The target was a CdiI C-terminal domain-containing protein from Gammaproteobacteria: MKVTCKTNKIGENFSAETASRLKRYISIGDDELEIEIGKEYVVYGIELWDNSPWLYICAEPYDEYPKPFALDFFEISDKKLSSHWILKSKETHNNKNKTQFVFQEWAEDDSFYENLVNEDQTCITIFNRYKKLIDTE

The starting nanobody, numbered sequentially along its chain, was: DVQLVESGGGLVQAGGSLRLSCAASGFKFSNWVNYWGRQAPGKGREWVSGINDDGSDTYYADSVKGRFTISRDNAKNTLYLQMNNLKPEDTALYYCARKLTPDSWDIYWGQGTQVTVSS

Every structure here was predicted, and every statement about binding rests on a computed assessment of the interface rather than a measurement.

The first round introduced R98F in the binder's CDR3, and predicted affinity fell. Arg98 had formed a salt bridge with Glu114 on a target helix, whereas the phenylalanine variant could not be placed on the target with confidence. An uncharged ring cannot pair with a carboxylate in this way, which probably accounted for the loss. The starting design remained the template, the best design so far and the basis for the next mutation.

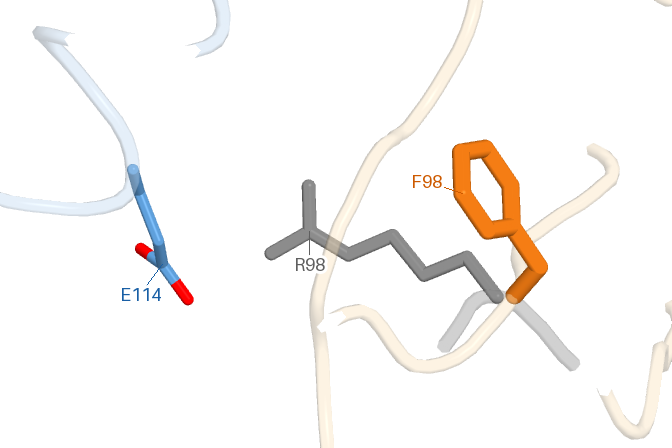
R98F is shown beside target Glu114, with the old side chain in gray, the new one in orange and the target in blue. Here and below, any dashes link polar atoms that lie close in one sampled model; the text follows the consensus of the predictions, so the two can differ.

D106I, further along CDR3, was predicted to weaken binding. Asp106 had only grazed the target's Asn94, and no reliable pose emerged for the variant. So faint a contact explained little, although the position may prefer a polar side chain to a branched hydrocarbon. Aspartate was retained.

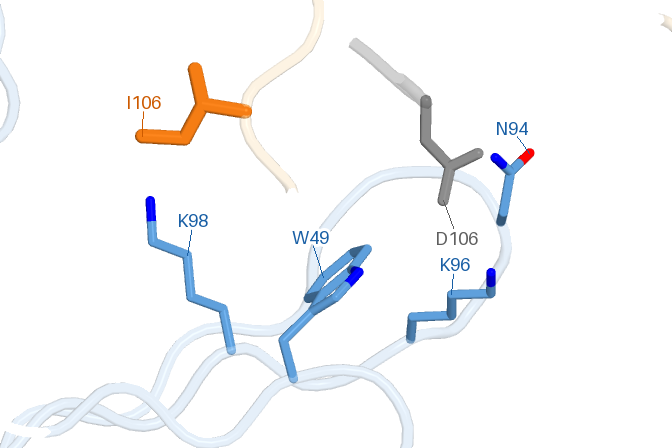
D106I is laid onto the earlier design's pose, near target Trp49, Asn94, Lys96 and Lys98.

In CDR2, Y59R left predicted affinity about the same. Tyr59 had rested against Ser27, Ile28 and Asp31 in a target loop. Arginine kept the contact with Ile28, reached Asp30 and made a hydrogen bond to the backbone of Glu32. One set of loop contacts apparently replaced another of similar worth, and the template kept its tyrosine.

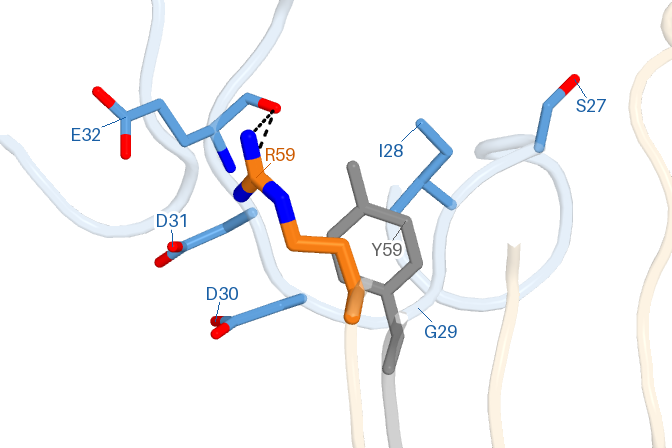
Y59R appears alongside the target loop from Ser27 to Glu32.

The CDR3 mutation P102E ranked level with the template. Proline had nestled against the target's Trp49, Trp54 and Pro68. With glutamate the pose shifted, and residue 102 formed a backbone-to-backbone hydrogen bond with target Ser27 while approaching the like charge of Glu34. The binder's Thr101 left target Tyr113 and its Asp103 left Trp49, but its Trp105 moved onto Glu47, Trp49 and Trp54. This alternative way of covering the aromatic patch may have offset the losses. The mutation was not kept.

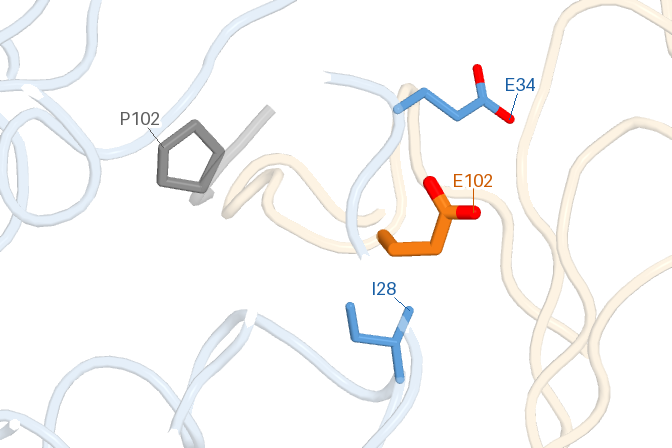
P102E is shown near target Ile28 and Glu34, with the old binder laid onto the new pose.

Round five returned to position 106 with D106E, and predicted binding held steady. The longer side chain turned a marginal contact with target Asn94 into a hydrogen bond, without evident benefit. Taken with the isoleucine variant, this suggested that polarity or charge mattered more here than reach. The template was unchanged.

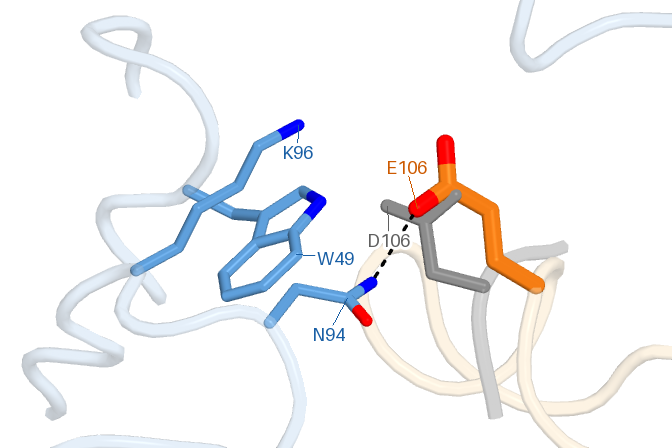
D106E is drawn with target Trp49, Asn94 and Lys96.

V33D, in CDR1, was predicted to strengthen binding. Valine had brushed the target's Ser27, while aspartate lay just within reach of its Lys67. Elsewhere, binder Tyr59 lost its contact with target Asp31. A carboxylate near a lysine could have supplied electrostatic attraction, though these sparse contacts did not establish a cause. The V33D variant became the template.

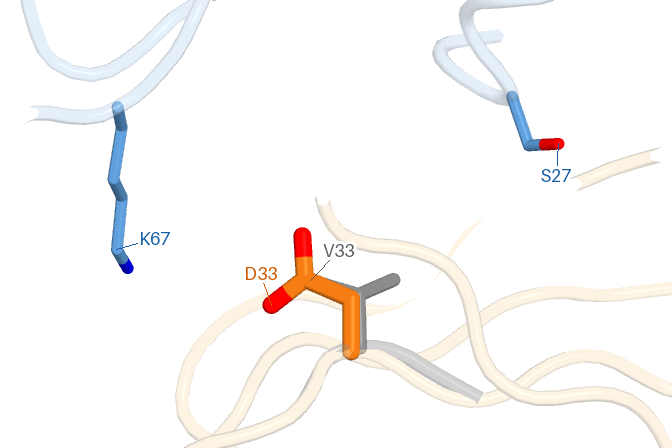
V33D is seen with target Ser27 and Lys67.

With N52S in CDR2, predicted affinity was essentially unaltered. Asn52 had made a hydrogen bond to target Glu34, whereas the shorter serine merely skimmed Ile28, and binder Tyr59 came away from target Ser27. The lost bond seemed to contribute little, as often happens when water can satisfy the same groups. Asparagine stayed in the template.

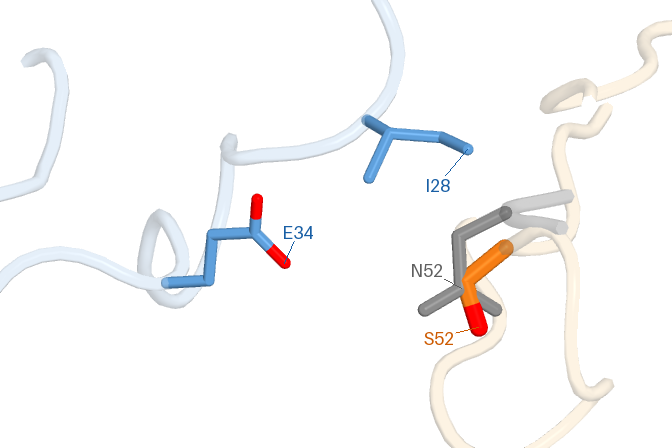
N52S is pictured with target Ile28 and Glu34.

The next round placed K28Y in CDR1, and predicted affinity fell sharply. Lys28 had lain against the target's Asn118 and Glu119, making a backbone hydrogen bond to the former and a salt bridge with the latter. The tyrosine variant yielded no trustworthy pose. Either the missing charge or the bulky ring could have been responsible, and this mutation alone could not separate them. It was discarded.

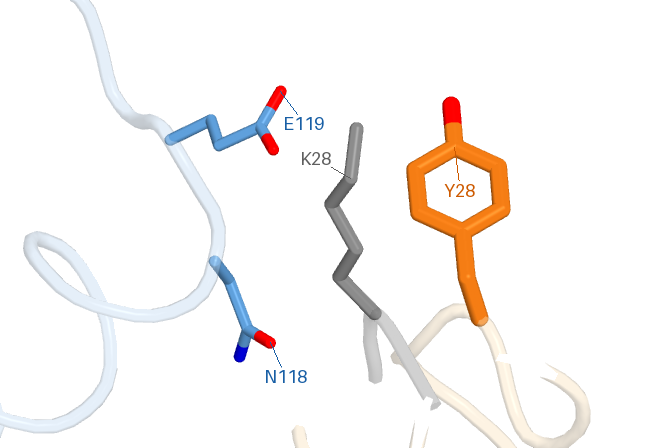
K28Y is shown next to target Asn118 and Glu119.

The variant carrying W105D in CDR3 was predicted to bind more tightly. Despite its size, Trp105 had made only glancing contact with target Arg24, whereas aspartate formed a hydrogen bond with Asn94. Binder Trp32 gained packing against target Asn118, and binder Asp103 no longer sat close to the like charge of Glu47. Against this, binder Tyr59 left target Ile28, and binder Lys99 lost its hydrogen bond to the backbone of Tyr25. Exchanging an underused hydrophobic ring for a polar group with a partner plausibly helped, as may the reduced repulsion. W105D joined V33D in the template.

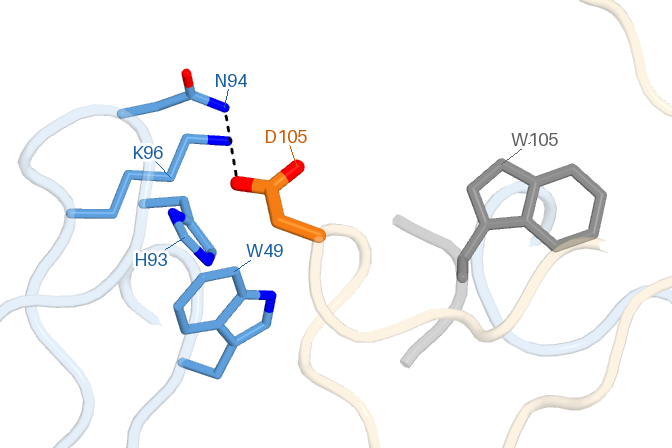
W105D appears near target Trp49, His93, Asn94 and Lys96, with the old binder laid onto the new pose.

L100F, also in CDR3, made no appreciable difference to the ranking. Leucine had leaned on the target's helical residues Tyr113, Glu114 and Val117. Phenylalanine kept Tyr113 and Val117 and exchanged Glu114 for Tyr65 and Lys67, while binder Tyr35 gained contact with target Ser27. The site appeared to accept either hydrophobic side chain, and leucine was retained.

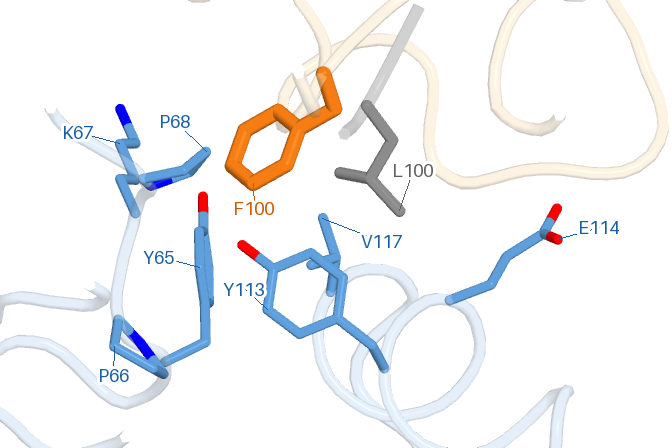
L100F is drawn among target Tyr65, Lys67, Tyr113, Glu114, Val117 and their neighbors.

At the adjacent position, K99H had a neutral effect on predicted binding. In this template Lys99 only brushed the target's Arg24 and Tyr25, and histidine settled against Ile26. Binder Asp105 switched its hydrogen bond from target Asn94 to the backbone of His93, and binder Leu100 lost contact with Glu114. These small exchanges seemed to cancel, and the template stood.

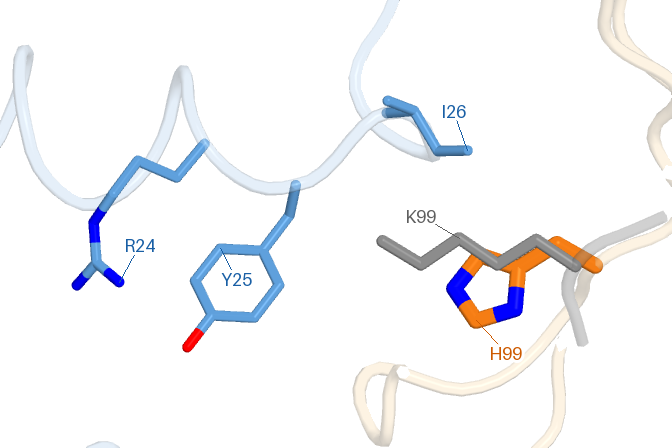
K99H is shown with target Arg24, Tyr25 and Ile26.

D103L, in the same loop, was predicted to boost binding greatly. Aspartate had packed only against the target's Trp49. Leucine contacted Tyr25, Glu47, Trp49, Trp54 and Pro68, and its backbone formed a hydrogen bond to Trp49. Among the accompanying adjustments, binder Pro102 traded target Trp54 for Tyr113, and binder Leu100 left Glu114. The target's strands present a largely aromatic surface here, where burying a carboxylate would carry a high cost in lost hydration. Leucine is similar in shape but nonpolar, so it could probably cover the rings without that cost and without repelling Glu47. The mutation was carried forward.

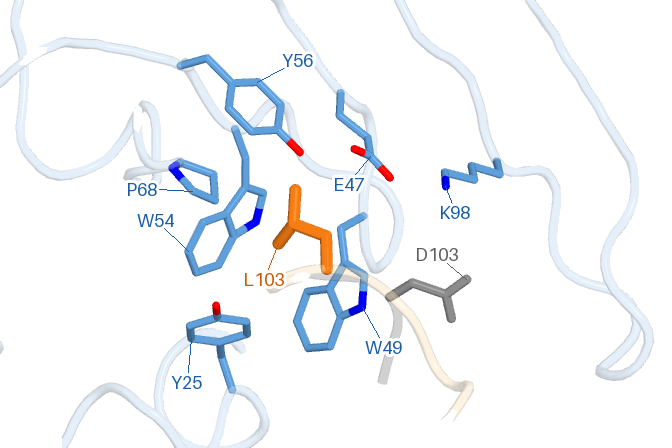
D103L is seen among target Tyr25, Glu47, Trp49, Trp54, Tyr56, Pro68 and Lys98.

Round thirteen brought N31W to CDR1, and the variant ranked far worse. Asn31 had rested on target Tyr65 and bonded to it through its own backbone, with further hydrogen bonds to Glu119 and the backbone of Val117. Tryptophan preserved only the packing on Tyr65. The pose shifted, separating binder Lys28 from target Asn118 and binder Trp32 from Glu114. New contacts from the binder's Asp33 and Tyr35 to the target loop around Ile28 did not compensate. The large indole presumably could neither fit the space nor reproduce the small amide's bonding, and Asn31 remained.

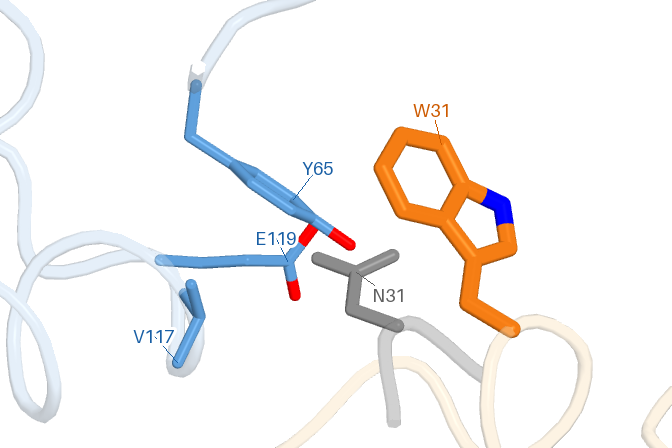
N31W is pictured with target Tyr65, Val117 and Glu119.

K28T ranked about the same as the template. Threonine gave up the salt bridge with target Glu119 but still lay against Asn118 and Glu119. It also kept the backbone hydrogen bond to Asn118 and added a bond to that residue's backbone. Elsewhere, binder Asn31 lost its backbone bond to target Tyr65, and the salt bridge between the binder's framework Lys65 and target Asp30 disappeared. A positive charge at position 28 thus seemed replaceable, pointing to bulk or shape as the likelier trouble with tyrosine. The template kept lysine.

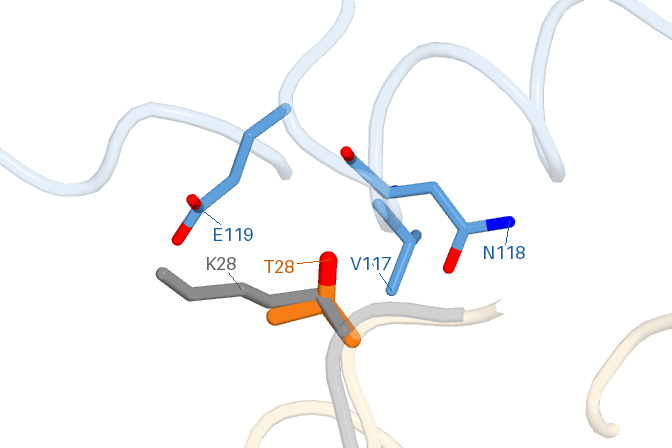
K28T is drawn beside target Val117, Asn118 and Glu119.

In CDR2, D57R was predicted to diminish binding. Asp57 had sat against the target's Asp31 despite their like charges. Arginine instead contacted Gly29 and Glu34 and made a hydrogen bond to the backbone of Glu32, while binder Asp33 gained contact with target Ile28. Charge reversal might seem well suited to this acidic loop, but the bridge from binder Lys65 to target Asp30 was lost. Since K28T had lost that bridge without penalty, the contacts did not fully explain the result. Aspartate was kept.

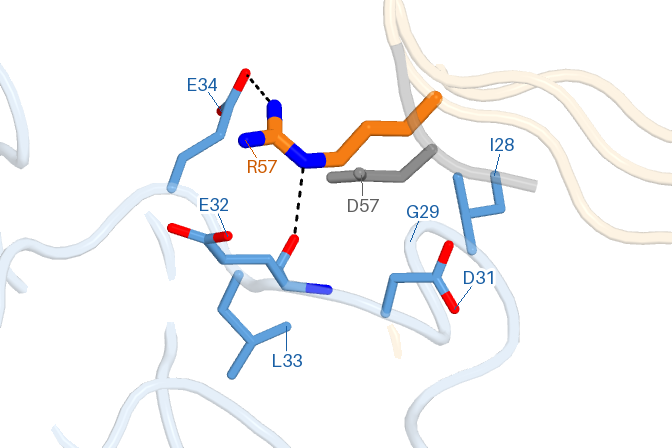
D57R appears with target Ile28, Gly29 and the stretch from Asp31 to Glu34.

When D33G was made in CDR1, predicted affinity fell. By this stage Asp33 formed a hydrogen bond with target Ser27, whereas glycine had no consistent contact. Binder Tyr35 left target Ile26, and binder Lys65 again lost its salt bridge, although binder Asp106 gained a hydrogen bond to His93. Aspartate had now outranked both valine and glycine, consistent with a need for a polar side chain here, and it stayed in the template.

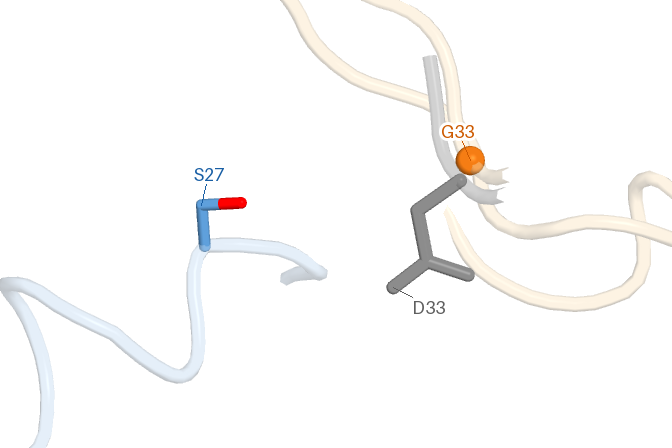
D33G is shown next to target Ser27.

The variant with F27Q in CDR1 was predicted to bind more weakly and was set aside. Both phenylalanine and glutamine scarcely reached target Asn118, so direct contacts offered no explanation. Farther away, binder Asp57 and Lys65 lost their respective contacts with target Asp31 and Asp30. An aromatic residue at this position often supports the fold of CDR1, and its removal may have altered how the binder sat.

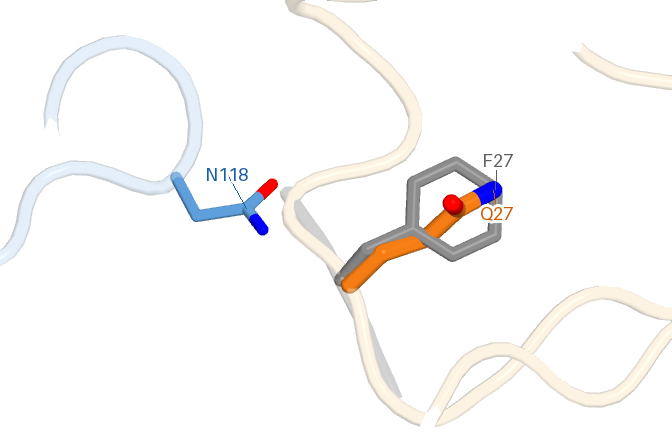
F27Q is seen with target Asn118.

The best design overall combined V33D, W105D and D103L. It ranked far better than the starting nanobody, and its interface was predicted with confidence. Its sequence was: DVQLVESGGGLVQAGGSLRLSCAASGFKFSNWDNYWGRQAPGKGREWVSGINDDGSDTYYADSVKGRFTISRDNAKNTLYLQMNNLKPEDTALYYCARKLTPLSDDIYWGQGTQVTVSS

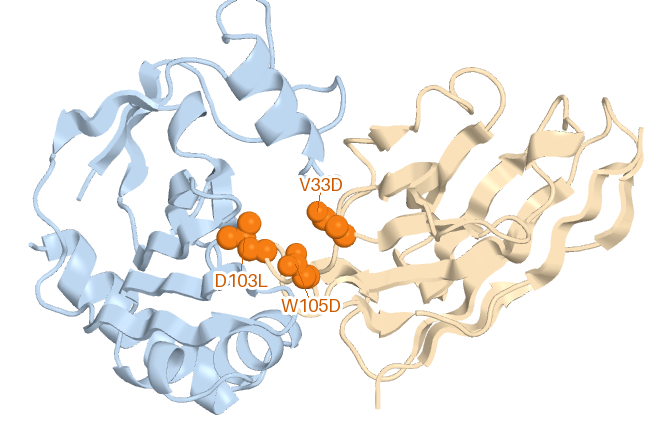
The whole final complex is shown with the target in pale blue, the binder in pale orange and the side chains that differ from the start as orange spheres.

Above all, the predictions favored nonpolar cover for the target's patch of Trp49, Trp54 and Pro68, supplied by leucine at binder position 103, with Thr101 and Pro102 resting on target Tyr113. Around this center they favored well-fitted polar contacts. The binder's Arg98 paired with target Glu114, its compact Asn31 bonded to Tyr65, Val117 and Glu119, and its Trp32 lay along the helical surface of Glu114, Val117 and Asn118. Lysine or threonine served at binder position 28, against target Asn118 and Glu119. Aspartate was preferred at binder positions 33 and 105, facing target Ser27 and Asn94, while position 106 accepted either acidic residue and position 100 either leucine or phenylalanine.

The predictions disfavored large aromatic rings at binder positions 28 and 31, phenylalanine at 98, isoleucine at 106, glycine at 33 and glutamine in place of Phe27. Nor did they reward arginine at binder position 57 or 59 beside the target's acidic loop, where opposite charge alone was not enough to raise predicted affinity.